Side-chain replacements in a nanobody against an EthD domain-containing protein

The target is an EthD domain-containing protein from leotiomyceta.

Target sequence: MTPANFTAVVFVTRKSGISPAEFQDHWDNKHVPLLKRLTGSRFPLSHTRYYLKRDATPPHYPVTALVGDSAAFTYDGFAILTFKSEAAFQEYLPIASHPEVMEDEKQFVHLAELKAVALADIQTTVSEHSS

Starting nanobody, numbered sequentially along the chain: EVQLVESGGGLVQPGGSLRLSCAASGFYFGAFGMSWVRQAPGKGLEWVADITVWNGKKYYVDSVKGRFTISRDNAKKSLYLQMNSLRAEDTAVYYCARKRRFGSSDGDYDHRGQGTLVTVSS

Predicted structure:
Amino acid sequence: MTPANFTAVVFVTRKSGISPAEFQDHWDNKHVPLLKRLTGSRFPLSHTRYYLKRDATPPHYPVTALVGDSAAFTYDGFAILTFKSEAAFQEYLPIASHPEVMEDEKQFVHLAELKAVALADIQTTVSEHSS
Amino acid sequence: EVQLVESGGGLVQPGGSLRLSCAASGFYFGAFGMSWVRQAPGKGLEWVADITVWNGKKYYVDSVKGRFTISRDNAKKSLYLQMNSLRAEDTAVYYCARKRRFGSSDGDYDHRGQGTLVTVSS
């Protein structure tokens, strides 16, 4: 039996004092390129970032909650990292702790809130009109 | 759930050796820096040694340098402490600890095992 892809989710809260736009710009244009360069062939098959929709009003930039209290959404975005196997993910992990990666995280991440978890499964239902 | 289980403690004479082991489960061991900390009778926790994630660099409190060696085996999800030239002042409960990613080296950890007792006595 060939194992399915291994998927991790990383929840990231923006550093105090930066805007959601600054947070996204740094993650997209500085952090991920750095990570890709350092990891080389061990970079995940994909690194997809999702950013919560937030009001542009400083200093809090409140989230537009569709359900629940806006204050309960403590993260600003999350990334889905897909690896060809759990072994590939485990080879990636030490590089995610490279000093250059960790130092760059200090520039845009609220470090105490950084969290990650593995996904057990991914199921997709598509509309009947997309096949 | 995160589990850290220490073993290998015991009674040993001064000048003797022991090797402590820590079996980790419930988390991706290779993603975390690891530490040994100890608590002597009637004393607070003292940091003993660290081993980092990225390059496995090792750090020691001065009192154990040259006598203790920390090591890890990510494939076996295990942390080790080789203790040589043991002294009475090394008597303590030794704990395996998982470091926070952005914590300092001295006591900034988020999980600790139950400990294993090392007694150095004549």
């Amino acid at each position: 039996m060939t194992p399915a892809n291994f998927t991790a989710v990383v929840f990231v809260t923006r550093k105090s004092g930066i805007s959601p736009a600054e947070f996204q710009d740094h993650w997209d244009n500085k952090h991920v390129p750095l990570l890709k360069r350092l990891t080389g062939s061990r970079f995940p098959l994909s690194h997809t970032r999702y950013y919560l929709k937030r009001d542009a009003t400083p200093p809090h930039y409140p989230v537009t909650a569709l359900v629940g209290d806006s204050a309960a959404f403590t993260y600003d975005g999350f990334a889905i990292l897909t690896f060809k196997s759990e072994a590939a993910f485990q080879e990636y992990l030490p590089i995610a702790s490279h000093p250059e990666v960790m130092e760059d995280e200090k520039q845009f991440v609220h470090l105490a809130e950084l969290k990650a978890v593995a996904l057990a499964d991914i199921q997709t239902t598509v509309s009947e009109h997309s096949s | 759930e995160v589990q850290l289980v220490e073993s290998g403690g015991g009674l040993v004479q001064p000048g003797g050796s022991l090797r402590l082991s820590c079996a980790a489960s419930g988390f991706y061991f290779g993603a975390f820096g690891m530490s040994w900390v100890r608590q002597a009778p009637g004393k607070g926790l003292e940091w003993v040694a660290d081993i980092t994630v990225w390059n496995g660099k090792k750090y020691y409190v001065d009192s154990v340098k040259g006598r203790f060696t920390i090591s890890r085996d990510n494939a076996k999800k295990s942390l080790y402490l080789q203790m040589n030239s043991l002294r009475a002042e090394d008597t303590a409960v030794y704990y395996c600890a998982r470091k926070r990613r952005f914590g300092s080296s001295d006591g900034d950890y988020d999980h600790r095992g139950q400990g294993t007792l090392v007694t150095v006595s004549s």

All structures here are computed, so every effect on binding is a prediction and not a measurement.

The first mutant changes the binder's Phe102 to Gly in CDR3, where the ring rests on the target's Met102, Leu111 and Leu114. This mutant is predicted to bind about as well as the starting nanobody. Glycine only grazes target Met102 and Leu111, which suggests that the ring's packing is dispensable in this setting. The replacement is not kept, and the starting sequence remains the working design, the one on which new mutants are built.

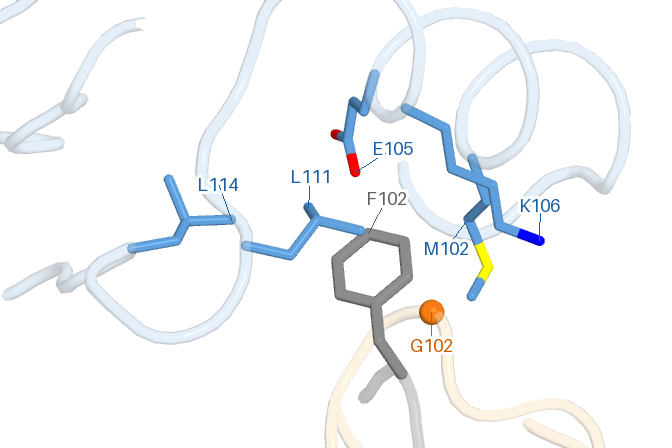
Binder Phe102 to Gly, with the old side chain in gray, the new residue in orange, and target residues including Met102, Leu111 and Leu114 in blue. Only one of the repeated predictions is pictured each time, with dashes for its possible hydrogen bonds; the discussion ignores those that don't recur across predictions.

The next mutant combines Tyr28 to Leu, Val53 to Ile and Phe102 to Val. In CDR1, Tyr28 lies against the target's Phe6, Glu86, Phe89, Leu93 and Ala118; in CDR2, Val53 meets target Pro94 and Ser97; and Phe102 covers its methionine and leucine patch. Given these replacements, the mutant is expected to fall short of the working design in binding. It has no reliable placement on the target, so its contacts cannot be read and no single change can be blamed.

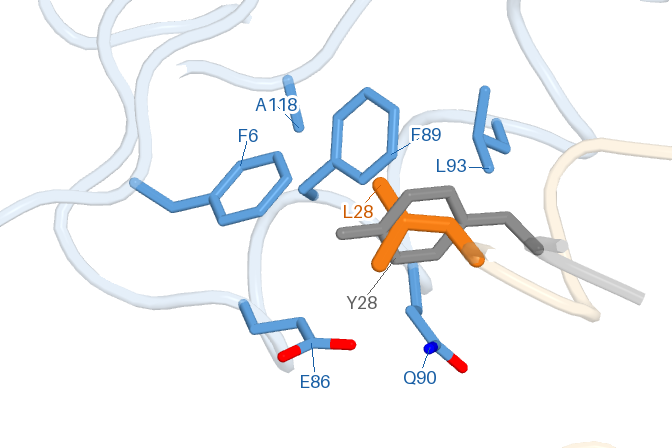
Binder Tyr28 to Leu, near target Phe6, Glu86, Phe89 and Leu93.

Ala31 to Asp alters a CDR1 residue that touches the target's Leu93. Binding under this replacement is predicted to be impaired. No dependable complex emerges, but a plausible reason is the cost of drawing a charged carboxylate out of water to sit beside a leucine.

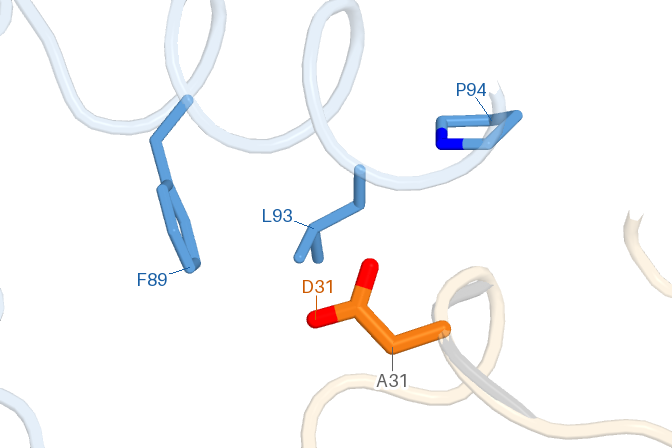
Binder Ala31 to Asp, overlaid on the working design's pose, with target Phe89, Leu93 and Pro94.

Val53 to Leu, Trp54 to Tyr and Arg101 to Ser come together. Val53 contacts target Pro94 and Ser97, while its CDR2 neighbor Trp54 leans on target Ile95, His98 and Pro99. In CDR3, Arg101 forms a hydrogen bond to the backbone of target Ala96 and a salt bridge with Glu105. After these replacements, the nanobody is predicted to bind more loosely. Its position is uncertain. Serine lacks arginine's reach and charge, and tyrosine offers less surface than tryptophan, but the effects cannot be separated.

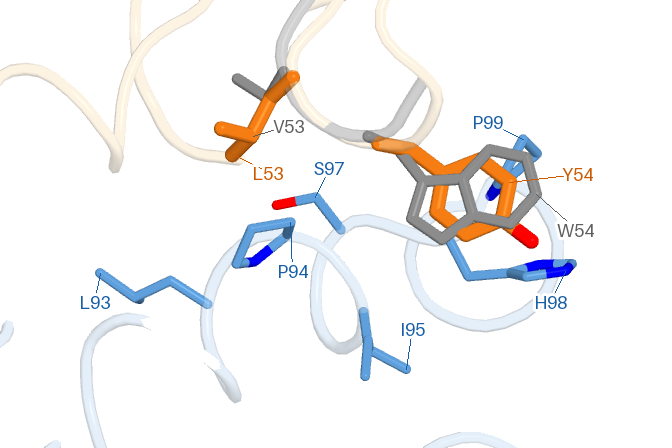
Binder Trp54 to Tyr and Val53 to Leu, with target Pro94, Ile95, Ser97, His98 and Pro99.

Tyr28 to Thr replaces the binder ring that sits among the target's Phe6, Glu86, Phe89, Leu93 and Ala118. By the model's reckoning, this mutant is a weaker binder than the working design. Its contacts are unresolved, though a short, branched threonine probably cannot span the largely nonpolar surface that an aromatic ring covers.

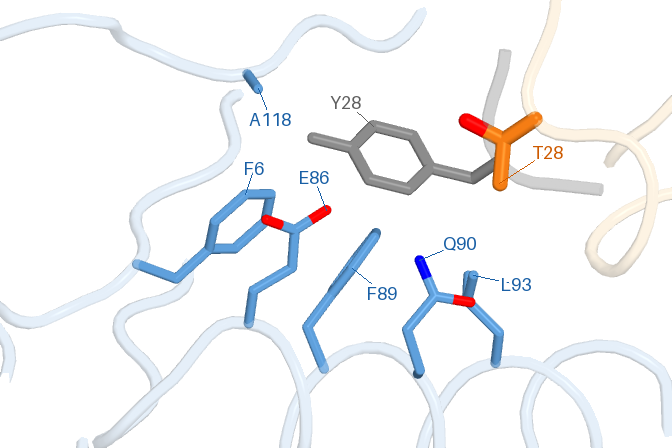
Binder Tyr28 to Thr, among target Phe6, Glu86, Phe89 and Leu93.

Another mutant carries Val53 to Gln, Arg101 to Lys and Phe102 to Leu. On the target, the valine touches Pro94 and Ser97, the arginine holds Ala96 and Glu105, and the phenylalanine covers Met102, Leu111 and Leu114. The mutant is predicted to bind less avidly than the working design. The model settles on no clear arrangement. Keeping a positive charge at 101 and a nonpolar group at 102 is apparently not enough in this combination.

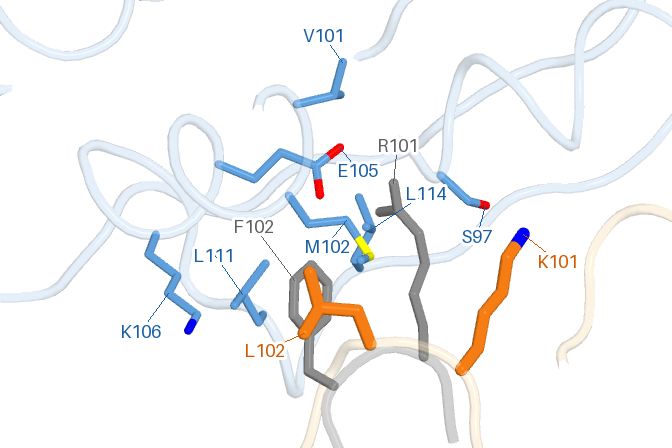
Binder Phe102 to Leu and Arg101 to Lys, with target Ser97, Met102, Glu105 and Leu111.

Arg101 to Val, made alone, changes the binder's link to the target's Ala96 backbone and Glu105. With valine there, binding is expected to fall below that of the working design. There is no trustworthy structure to inspect, but a valine side chain can form neither a hydrogen bond nor a salt bridge, which is the likely cost.

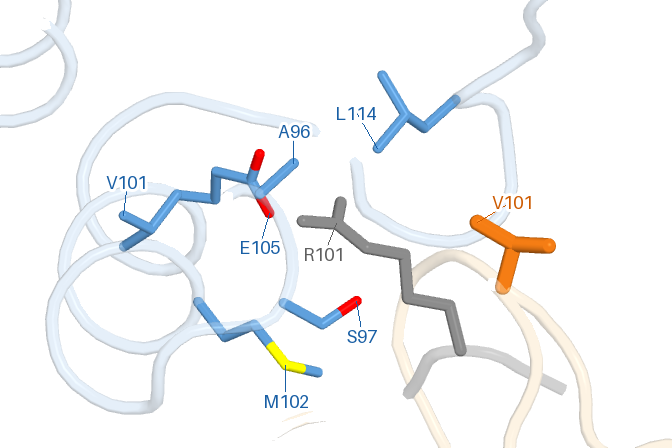
Binder Arg101 to Val, overlaid on the working design's pose, with target Ala96, Ser97 and Glu105.

Val53 to Tyr puts an aromatic ring where the binder meets the target's Pro94 and Ser97. Modeled binding is impaired, and the mutant cannot be placed with confidence. A large, rigid ring may be hard to accommodate so close to the target's helix.

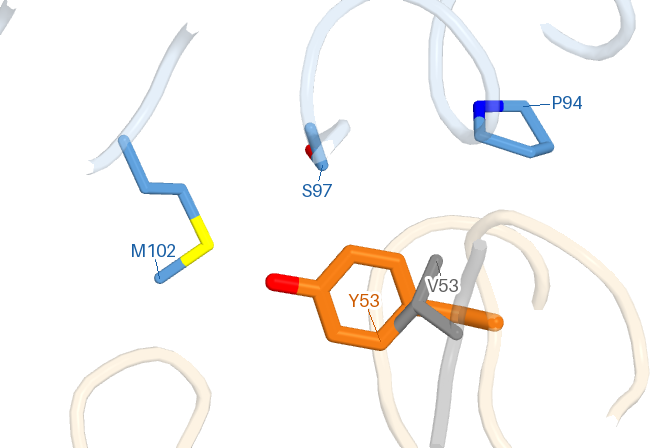
Binder Val53 to Tyr, beside target Pro94, Ser97 and Met102.

Ala31 to Val enlarges the nonpolar binder side chain facing target Leu93. After this replacement, the nanobody is expected to hold the target more loosely. No firm contacts can be assigned. Since both aspartate and valine fare worse than alanine, limited room may matter here as well as polarity.

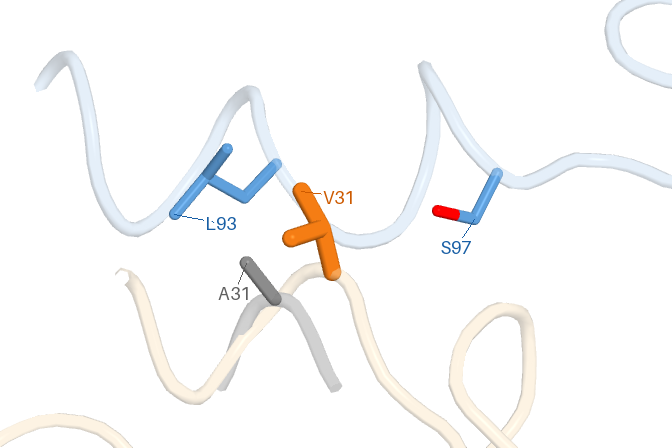
Binder Ala31 to Val, beside target Leu93 and Ser97.

Tyr28 to Phe, still on the starting sequence, removes the hydroxyl from the ring touching target Phe6, Glu86, Phe89, Leu93 and Ala118. The model rates this mutant a stronger binder, and it becomes the working design. The ring trades target Ala118 for Gln90 and retains its other partners, while binder Phe102 gains contact with target Lys106. Phenylalanine may preserve the aromatic packing while sparing an unpaired hydroxyl from burial.

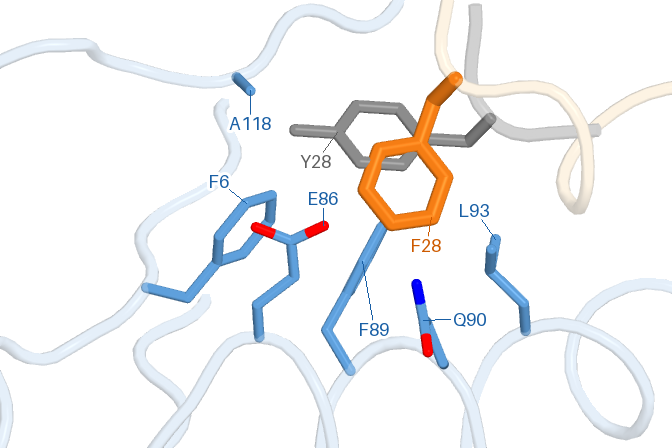
Binder Tyr28 to Phe, with target Phe6, Glu86, Phe89, Gln90 and Leu93.

On this background come Ala31 to Leu, Val53 to Trp and Phe102 to Val. Ala31 touches target Leu93, Val53 now rests on target Ser97, and Phe102 meets target Met102, Glu105, Lys106 and Leu111. This mutant is predicted to bind far less avidly than the working design. It yields no convincing complex. Crowding at 31 and 53 would fit the earlier single replacements, although any of the changes could contribute.

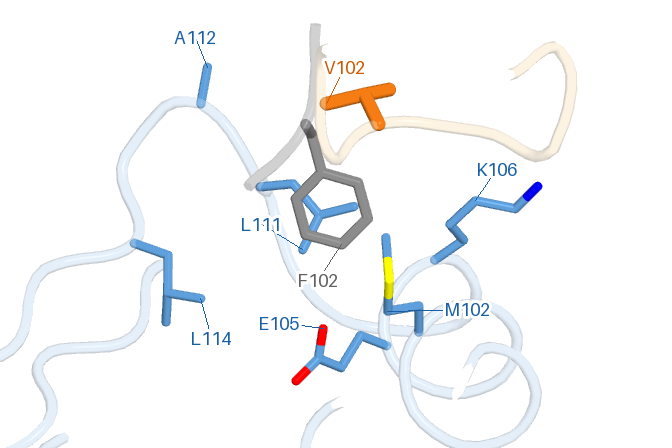
Binder Phe102 to Val, with target Met102, Glu105, Lys106 and Leu111.

Gly30 to Met adds a side chain at a CDR1 position that only brushes the target's Leu93. Given this replacement, the mutant is expected to fall far short of the working design in binding. Its placement is unreliable, so contacts do not explain the loss.

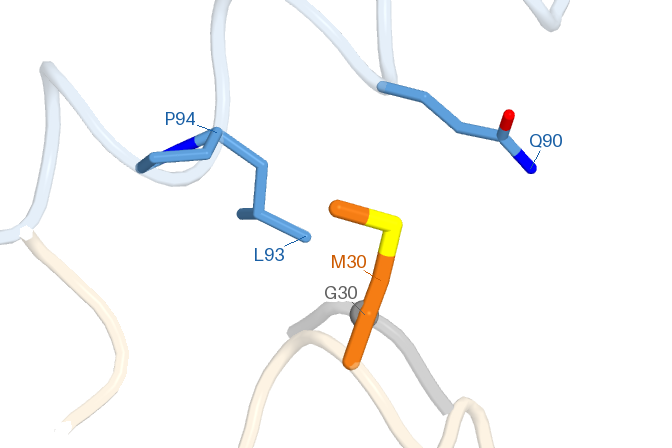
Binder Gly30 to Met, near target Gln90, Leu93 and Pro94.

The next mutant joins Phe28 to Tyr, Gly30 to Met and Gly107 to Arg. Phe28 lies on target Phe6, Glu86, Phe89, Gln90 and Leu93, Gly30 skims Leu93, and Gly107 in CDR3 has no lasting contact with the target. Predicted binding is improved, and all three replacements enter the working design.

Tyr28 now hydrogen-bonds to target Glu86 and Gln90 while resting on Phe89 and Leu93. Met30 lies across target Gln90, Leu93 and Pro94, binder Trp54 loses a contact with that proline, and Arg107 finds no steady partner. The same methionine is costly alongside Phe28 and Gly107, so its effect seems to depend on context. It may suit a loop held by the tyrosine's hydrogen bonds, but an indirect contribution from Arg107 cannot be excluded.

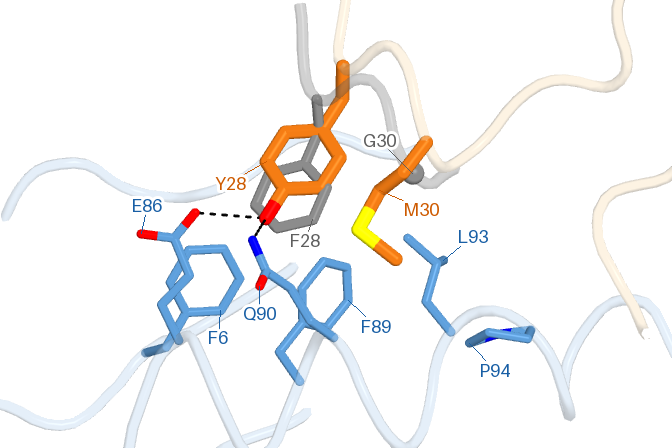
Binder Phe28 to Tyr and Gly30 to Met, with target Glu86, Phe89, Gln90, Leu93 and Pro94.

Ala31 to Phe, Arg101 to Phe and Phe102 to Met are then made together. Ala31 sits on target Leu93, Arg101 hydrogen-bonds to the target's Ala96 backbone and Ser97, and Phe102 touches target Met102, Glu105 and Leu111. After these replacements, the nanobody is expected to bind much more loosely. Its bound geometry is undetermined, but enlarging residue 31 and removing the arginine are each unfavorable in earlier mutants, and both may weigh here.

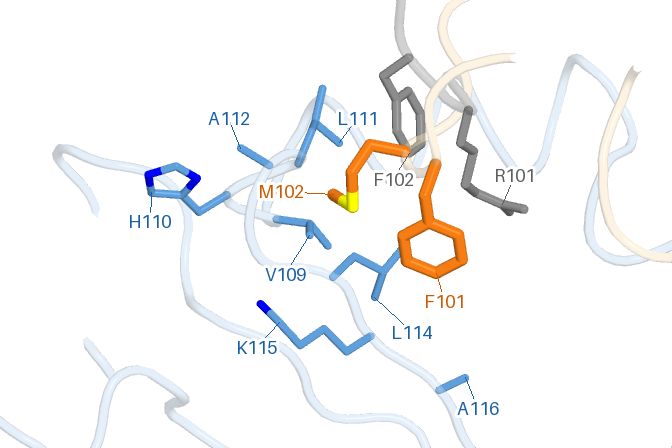
Binder Phe102 to Met and Arg101 to Phe, overlaid on the working design's pose, with target residues including Leu111 and Leu114.

Val53 to Lys brings a long, positive side chain to the binder's contact with target Pro94 and Ser97. By the model's reckoning, this mutant is a far weaker binder than the working design. No reliable fit is found. Neither target residue offers a negative charge, so the lysine may be partly buried without compensation.

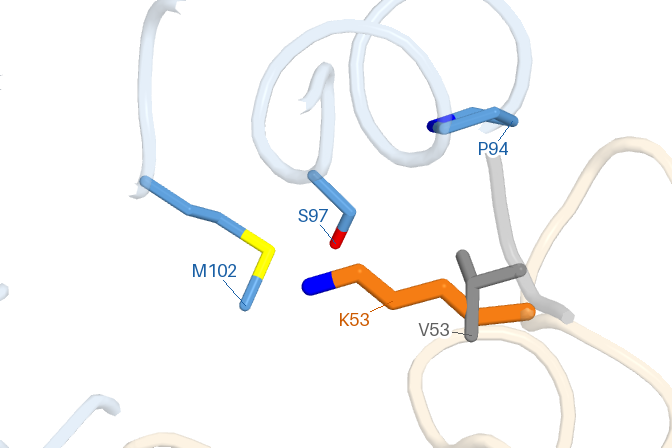
Binder Val53 to Lys, overlaid on the working design's pose, with target Pro94, Ser97 and Met102.

Val53 to Leu lengthens the same side chain, next to target Pro94 and Ser97, by one carbon. This mutant is predicted to bind more avidly than the working design, and it is kept. Leu53 rests on target Ser97 alone, so added contacts do not explain the gain. Leucine may simply fit better while bringing neither a ring nor a charge. Its earlier appearance in a losing mutant, with Tyr54 and Ser101, may reflect those companions or the different background.

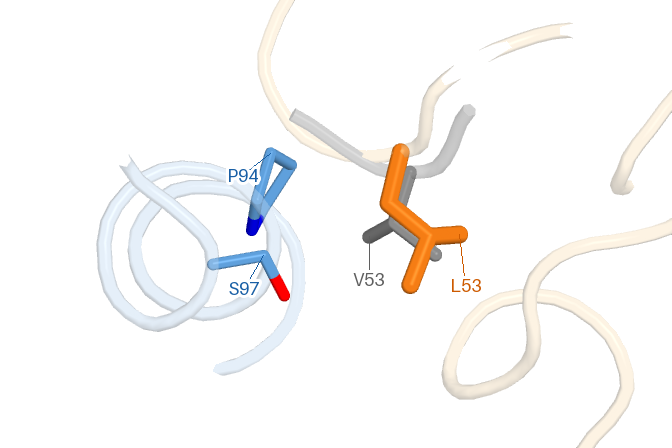
Binder Val53 to Leu, beside target Pro94 and Ser97.

This mutant is the best of the series, differing from the start by Gly30 to Met, Val53 to Leu and Gly107 to Arg. It is predicted to bind far better than the starting nanobody, although confidence in its modeled interface is moderate.

Final sequence: EVQLVESGGGLVQPGGSLRLSCAASGFYFMAFGMSWVRQAPGKGLEWVADITLWNGKKYYVDSVKGRFTISRDNAKKSLYLQMNSLRAEDTAVYYCARKRRFGSSDRDYDHRGQGTLVTVSS

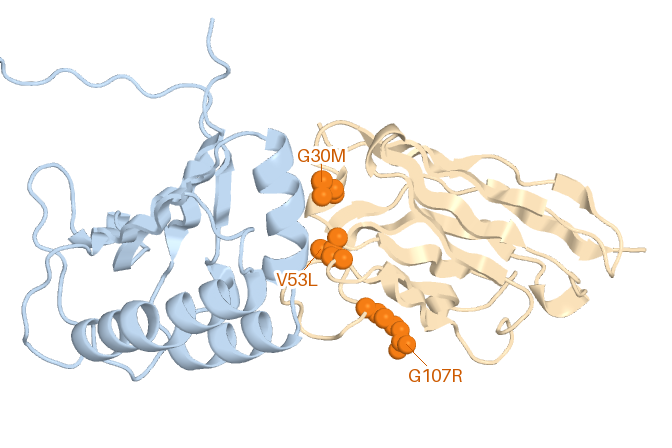
The whole final complex, with the target in pale blue, the binder in pale orange, and the side chains that differ from the start as orange spheres.

The predictions favor a binder that engages the target's mostly helical surface with all three loops. In CDR1, they favor an aromatic ring at 28 over target Phe89 and Leu93: phenylalanine in the starting background, or tyrosine hydrogen-bonded to target Glu86 and Gln90 in the best design. Met30 adds packing on target Gln90 and Leu93, but is supported only in the company of Tyr28 and Arg107. Alanine is preferred at 31 over everything tried.

In CDR2, the predictions favor a medium-sized aliphatic residue at 53, with leucine against target Ser97. Trp54 covers target Ser97, His98 and Pro99, though it is never tested alone. In CDR3, they favor arginine at 101, whose reach and charge engage the target's Ala96 backbone, Ser97 and Glu105. Phe102 lies on target Met102, Glu105, Lys106 and Leu111, yet glycine does about as well in the starting design, so a visible contact need not be an essential one.

The changes to avoid, on these predictions, are losing the ring at 28, adding Met30 alone beside Phe28, putting bulk or charge at 31, placing an aromatic ring or lysine at 53, and giving up the arginine at 101.